A lysine projected from a helix of the target, an acylphosphatase from Bacteroidota, next to the exposed edge of a β-sheet. With its long hydrocarbon stem and charged tip, it offered a binder both a nonpolar surface and a hydrogen-bond donor. All structures and binding effects described here were calculated, and only experiments could confirm them.

The target sequence was: MRKSFNIIVAGKVQGVWFRSSTLRKASDLTIVGWVRNCENGNVEIHAEGEEMDLELFVEWCKVGPELARVDDITVSEAKEVRCDDFLIANKSIG

The starting binder, a nanobody, was: EVQLVESGGGLVQPGGSLRLSCAASGRTSSILNMAWFRQAPGQEREFVAGILLSVGKNLYADSVRGRFTNSRDNSKNTLYLQMNSLRAEDTAVYYCAANVDKYEYSIKNEEKMDYWGQGTLVTVSS

Computed backbone of the complex, before any changes:
Amino acid sequence: MRKSFNIIVAGKVQGVWFRSSTLRKASDLTIVGWVRNCENGNVEIHAEGEEMDLELFVEWCKVGPELARVDDITVSEAKEVRCDDFLIANKSIG
Amino acid sequence: EVQLVESGGGLVQPGGSLRLSCAASGRTSSILNMAWFRQAPGQEREFVAGILLSVGKNLYADSVRGRFTNSRDNSKNTLYLQMNSLRAEDTAVYYCAANVDKYEYSIKNEEKMDYWGQGTLVTVSS
């Protein structure tokens, strides 16, 4: 069953290769969507895929890349947008 | 359904220590995360410490980092909070809380918690 999540990670998560690592992980799990740096220092992720793959993806987000320190994670069900690929977004979407 | 019961609160002098317990019962296999929150008189409830169970990751509010330590006894479904170097500002009712909804959670956001204990009072006073 396909699901869509919004995932917000807080901590030392910018400037630590979080976005590029997320893109690689999403590719490994056939997840589409996007990742962006937020102005408040968080990383925001929109992820669409099969439920079991999304669960593994969220497990990775709890840890992040080696240089990151994840201090909080917020997971919400999101509206499916039917993304074609997984992208790094360059601006705040709000 | 999940039930959470806190214990271990009491009166302690500044600089002292207490250990809180949160015993979980019921459908404990559904628990994703557990956390401690506290509320002092006239204040909003605030996050203290928590654990992301699947990755064994402990999280702490800045105000308690280095003084408070989470631990868990897997055999008893019990979360512990070891509180050292207690200060007057740590006086509060301490609550245990849990997430069980894998589609809607945050460990630090009280509005996202699915189950709550009744609380245990900690008073730090000379």

Residues were numbered sequentially along each chain, without an antibody numbering scheme. The lysine was target Lys62, on a helical face with Glu51, Glu55, Glu59 and Val63, and the sheet's edge ran from target Val70 to Glu77. The binder's CDR2 loop covered Lys62 and the start of that edge. Its CDR3 lay along the strand, with binder Tyr103 and Tyr105 pairing backbone to backbone with target Glu77 and Val75. Each step was compared with the parent sequence, meaning the best design up to that point.

Step 1 combined L52F in CDR2 with I107L in CDR3, and predicted affinity increased. Binder Phe52 rested against target Lys62 and Ile73, as the leucine had, but with a broader, flatter face. Binder Ile107 had only grazed target Asp72 and Ile73, whereas Leu107 made a backbone hydrogen bond with Asp72. Binder Tyr105 also came to lie against Lys62 and hydrogen-bond to it, while binder Lys57 reached that residue's backbone. Neither edit could be credited alone, and both were carried forward.

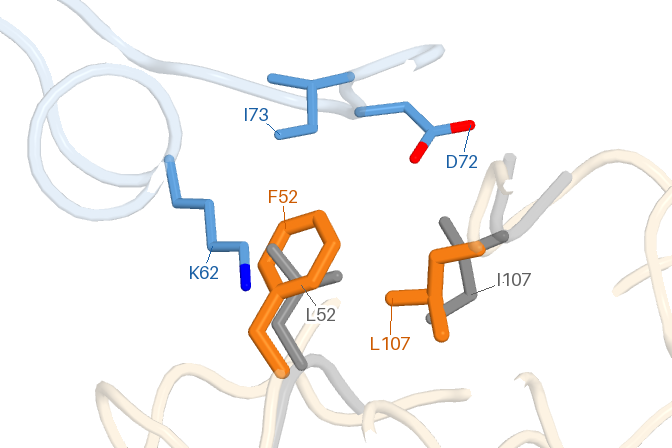
L52F and I107L are shown with target Lys62, Asp72 and Ile73, with old side chains in gray, new ones in orange and target residues in blue. Here and below, any dashes link polar atoms that lie close in one sampled model; only those that persist from model to model count as bonds in the text.

In step 2, the CDR2 edit L59I was predicted to be advantageous. Leucine and isoleucine both touched target Asp71, and nearby binder Lys108 exchanged a hydrogen bond to that residue's backbone for a packing contact. Branching closer to the main chain may have improved the fit, but the contacts gave no clear explanation. Ile59 joined the parent sequence.

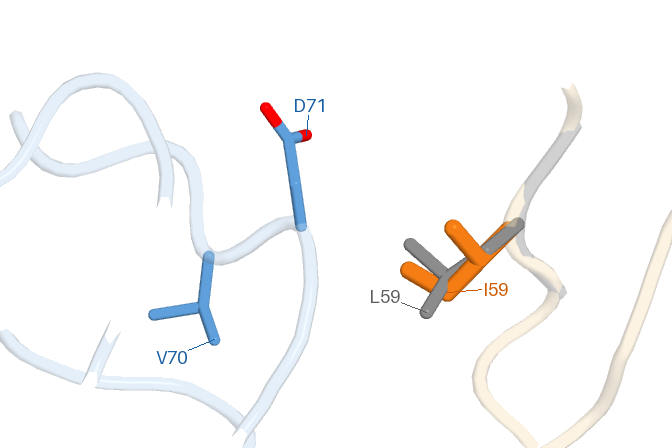
L59I is shown beside target Val70 and Asp71.

Step 3 introduced S106N in CDR3, which the calculation strongly disfavored. In the parent sequence, binder Ser106 hydrogen-bonded to target Asp72 and sat against Thr74. With asparagine, the binder could not be placed reliably on the target. An amide can also form hydrogen bonds, so its extra bulk beside the strand was a plausible cause. Serine stayed.

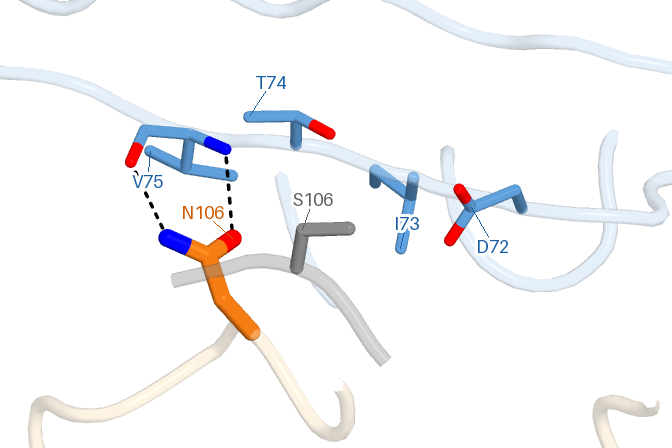
S106N is shown with target Asp72, Ile73, Thr74 and Val75.

L107N, in step 4, was predicted to destabilize the complex severely. Binder Asn107 kept the backbone hydrogen bond with target Asp72, but its neighbors lost contacts: Tyr105 with target Ile73, Ser106 with Asp72, and Lys108 with Asp71. A new contact between binder Lys112 and target Thr74 did not compensate. The nonpolar leucine, which was retained, may have supported the loop's shape in a way that a polar residue of similar size could not.

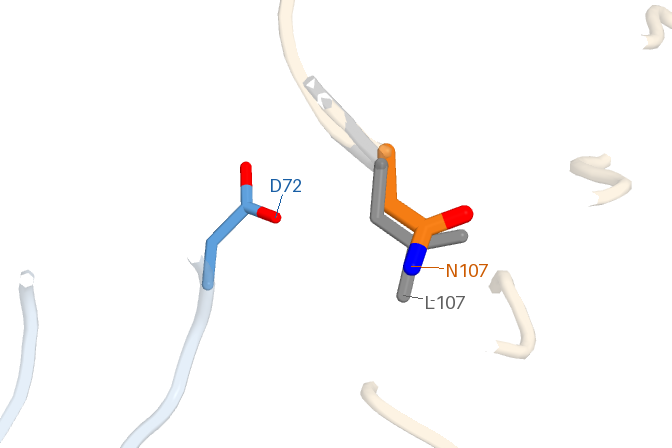
L107N is shown next to target Asp72.

Step 5 made the CDR2 edit S54R, and the calculation favored it. Binder Ser54 had hydrogen-bonded to target Glu59 and Lys62, whereas Arg54 lay against Glu59. A positive side chain probably suited this acidic helix, although no salt bridge was seen. The surroundings adjusted too: binder Val55 shifted from Lys62 toward Glu59, and Asn33 in CDR1 gained a hydrogen bond to Lys62. Arg54 was carried forward.

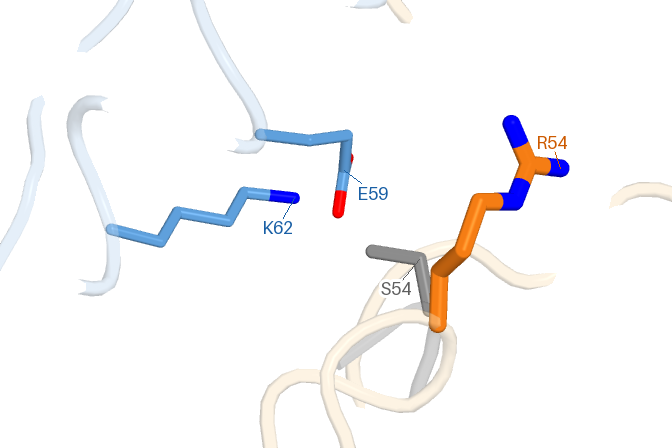
S54R is shown with target Glu59 and Lys62.

With L107F in step 6, predicted affinity decreased. Binder Phe107 preserved the bond with target Asp72 and added a backbone pairing with Ile73. However, binder Tyr105 lost its hydrogen bond to target Lys62, and binder Ser106 switched its bond from Asp72 to Thr74. The larger ring may have displaced the loop enough to outweigh the new pairing, and leucine remained.

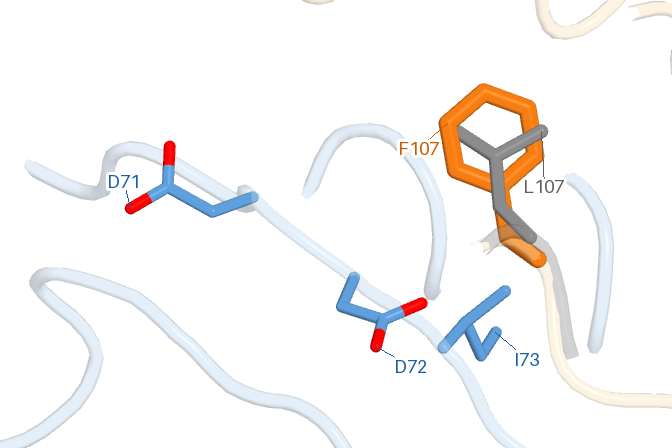
L107F is shown with target Asp71, Asp72 and Ile73.

Step 7 paired I59Y with Y105F and was predicted to be highly damaging. Binder Tyr59 reached target Val70 as well as Asp71. Binder Phe105 kept its backbone pairing and extended its nonpolar contacts to target Val58 and Ile73, but it lacked the hydroxyl that had bonded to Lys62. Binder Asn33 and Lys57 also lost their bonds to that residue. The weakened network around the lysine was a plausible cause, though the two edits could not be separated. Neither was kept.

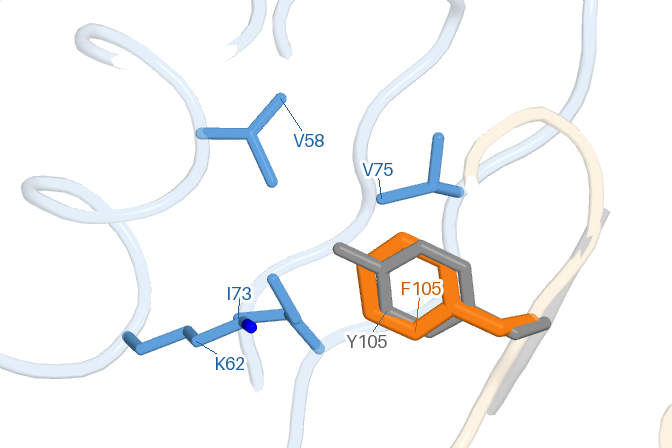
Y105F is shown among target Val58, Lys62, Ile73 and Val75.

The calculation heavily disfavored S106L in step 8. Leucine removed the binder hydroxyl that had bonded to target Asp72 and put a bulky nonpolar group beside Thr74. No dependable bound arrangement emerged. As with asparagine, crowding could have been responsible, and the parent sequence was unchanged.

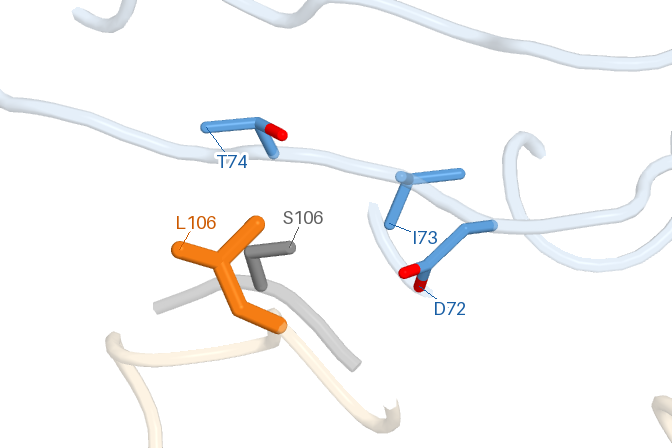
S106L is shown with target Asp72, Ile73 and Thr74.

In step 9, F52R was predicted to be very damaging. Binder Phe52 had covered target Lys62 and Ile73, while the arginine variant yielded no trustworthy model of the complex. The edit probably sacrificed nonpolar contact and brought a positive charge too near the lysine. Arginine had suited binder position 54, beside a glutamate, but here phenylalanine stayed.

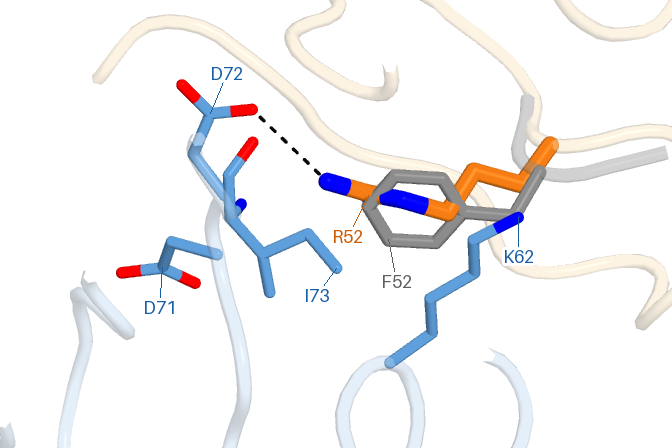
F52R is shown with target Lys62, Asp71, Asp72 and Ile73.

Step 10 tested Y105R, and predicted affinity decreased sharply. Binder Arg105 still touched target Val75 and paired with its backbone. However, where tyrosine had offered Lys62 a ring and a hydrogen bond, arginine placed a like charge close to it, and binder Asn33 lost its bond to the lysine as well. Repulsion and the lost bonds were the likely causes, so the edit was dropped.

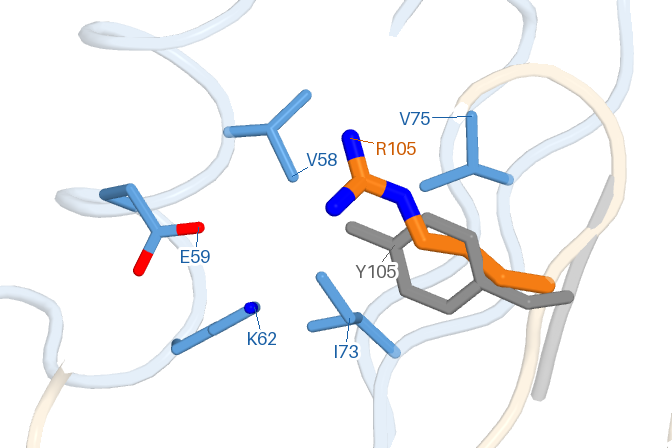
Y105R is shown with target Val58, Glu59, Lys62, Ile73 and Val75.

V55Y and Y105M, made together in step 11, were predicted to destabilize the complex greatly. Binder Val55 had fitted against target Glu59 and Val63, where tyrosine would need more room, and methionine could not reproduce the hydroxyl bond from binder Tyr105 to target Lys62. The variant's position on the target was too uncertain to assign new contacts or to single out either edit. Both were discarded.

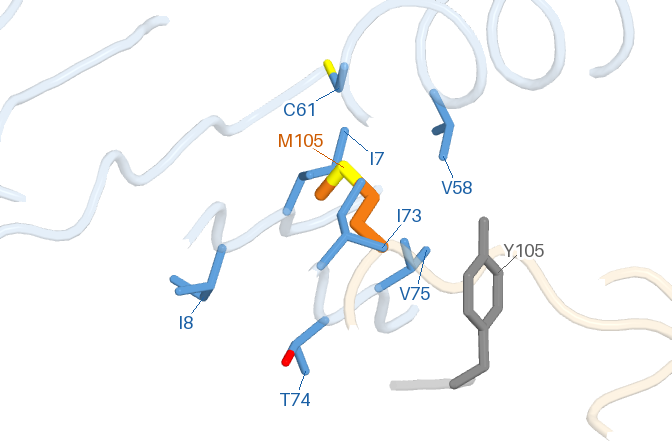
Y105M, laid onto the parent's pose, is shown with target Ile7, Ile8, Val58, Cys61, Ile73, Thr74 and Val75.

The CDR3 edit E104D, in step 12, was predicted to be tolerated, with essentially no change. Binder Glu104 had leaned on target Ser76, and the shorter aspartate only brushed Val75 and Ser76. This suggested that the original contact contributed little. The parent sequence kept glutamate.

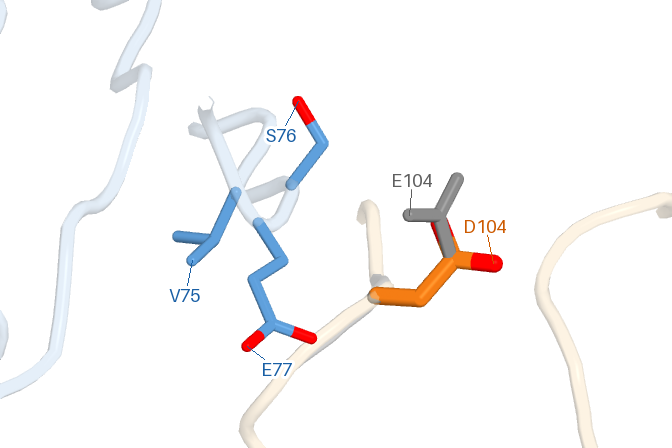
E104D is shown beside target Val75, Ser76 and Glu77.

Step 13 combined F52Y with I59W, and the pair was strongly disfavored by the calculation. Binder Tyr52 kept the phenylalanine's contacts and added hydrogen bonds to target Asp72 and the backbone of Ile73. Binder Trp59 touched Val70 and Asp71 and bonded to the Val70 backbone. Meanwhile, binder Asn33 and Lys57 lost their bonds to target Lys62. The larger side chains may have gained strand contacts at the expense of the helix, and neither was adopted.

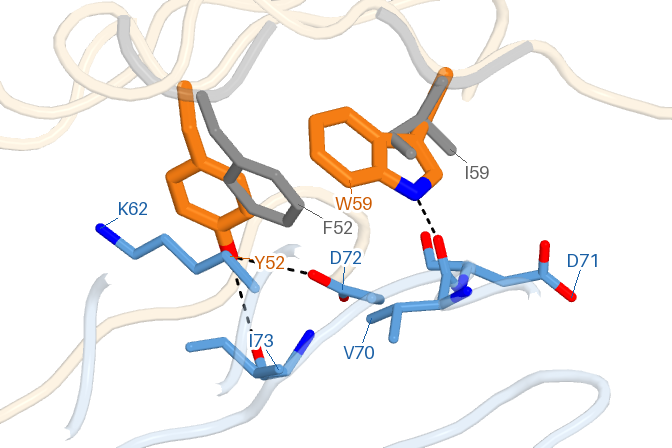
F52Y and I59W are shown with target Lys62, Val70, Asp71, Asp72 and Ile73.

Predicted affinity decreased steeply in step 14, which made the edits Y103T and Y105L. Binder Tyr103 had lain across target Lys3, Phe5 and Glu51 and hydrogen-bonded to Glu51; of these, threonine reached only Phe5. Binder Leu105 touched target Ile73 and Val75 but no longer Lys62, and binder Lys102 lost its salt bridge to Glu51. Both edited positions kept their backbone pairing, which suggested that pairing alone was insufficient. The tyrosines were retained.

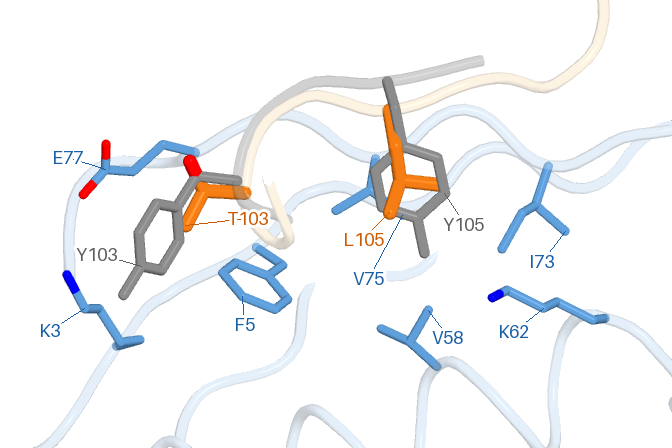
Y103T and Y105L are shown with target Lys3, Phe5, Val58, Lys62, Ile73, Val75 and Glu77.

Step 15 joined V55G to Y105R and was predicted to be severely damaging. Glycine removed the binder side chain that had met target Glu59 and Val63, while arginine again replaced a partner of target Lys62 with a like charge. No bound pose could be assigned with confidence. Because Y105R had been strongly disfavored alone, the effect of glycine remained unknown. Neither edit was kept.

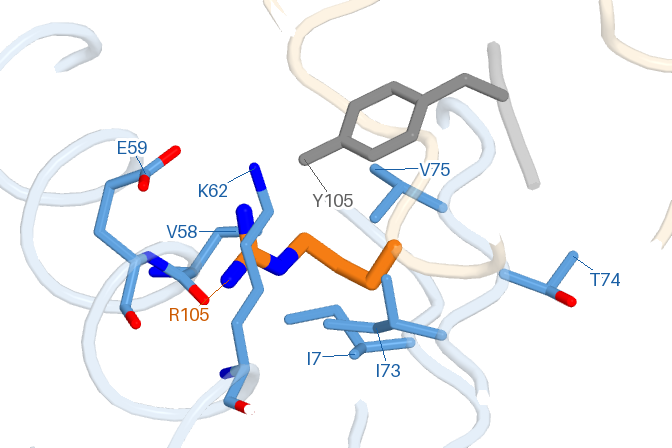
Y105R, laid onto the parent's pose, is shown with target Ile7, Val58, Glu59, Lys62, Ile73, Thr74 and Val75.

In step 16, S106Y was predicted to destabilize the complex markedly. Tyrosine retained a hydroxyl, but at the end of a large ring, far from where binder Ser106 had met target Asp72 and Thr74. The calculation again found no convincing placement. Every replacement tried here had been larger than serine, which pointed to limited space, and serine stayed.

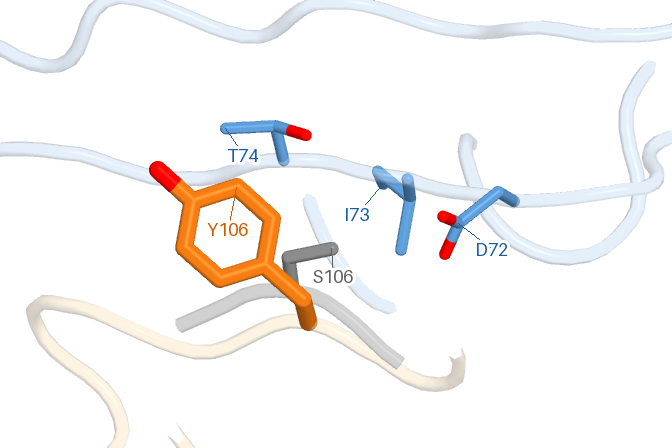
S106Y is shown with target Asp72, Ile73 and Thr74.

The best design overall was the one reached in step 5, carrying L52F, S54R, L59I and I107L. It was predicted to bind far better than the starting nanobody, and its interface was modelled with confidence.

Its sequence was: EVQLVESGGGLVQPGGSLRLSCAASGRTSSILNMAWFRQAPGQEREFVAGIFLRVGKNIYADSVRGRFTNSRDNSKNTLYLQMNSLRAEDTAVYYCAANVDKYEYSLKNEEKMDYWGQGTLVTVSS

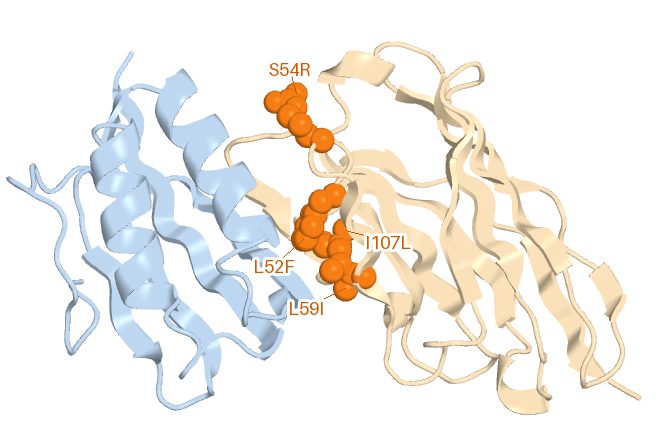
The whole final complex is shown with the target in pale blue, the binder in pale orange and the side chains that differ from the start as orange spheres.

The predictions favored a binder that paired with the target's edge strand while surrounding target Lys62. Around that lysine, the preferred design placed phenylalanine at binder position 52, tyrosine at 105, and hydrogen bonds from Asn33 and Lys57. Along the strand, the calculation preferred isoleucine at 59, a small serine at 106 and leucine at 107, while 104 accepted either acidic residue. Positive charge appeared to suit the helix glutamates, with binder Arg54 beside target Glu59 and binder Lys102 bridging to Glu51 and Glu55. Binder Val55 and Tyr103 completed the interface, although neither was varied alone. The predictions argued against arginine at 52 or 105, larger side chains at 106, asparagine or phenylalanine at 107, and extra strand contacts that came with the loss of bonds to target Lys62.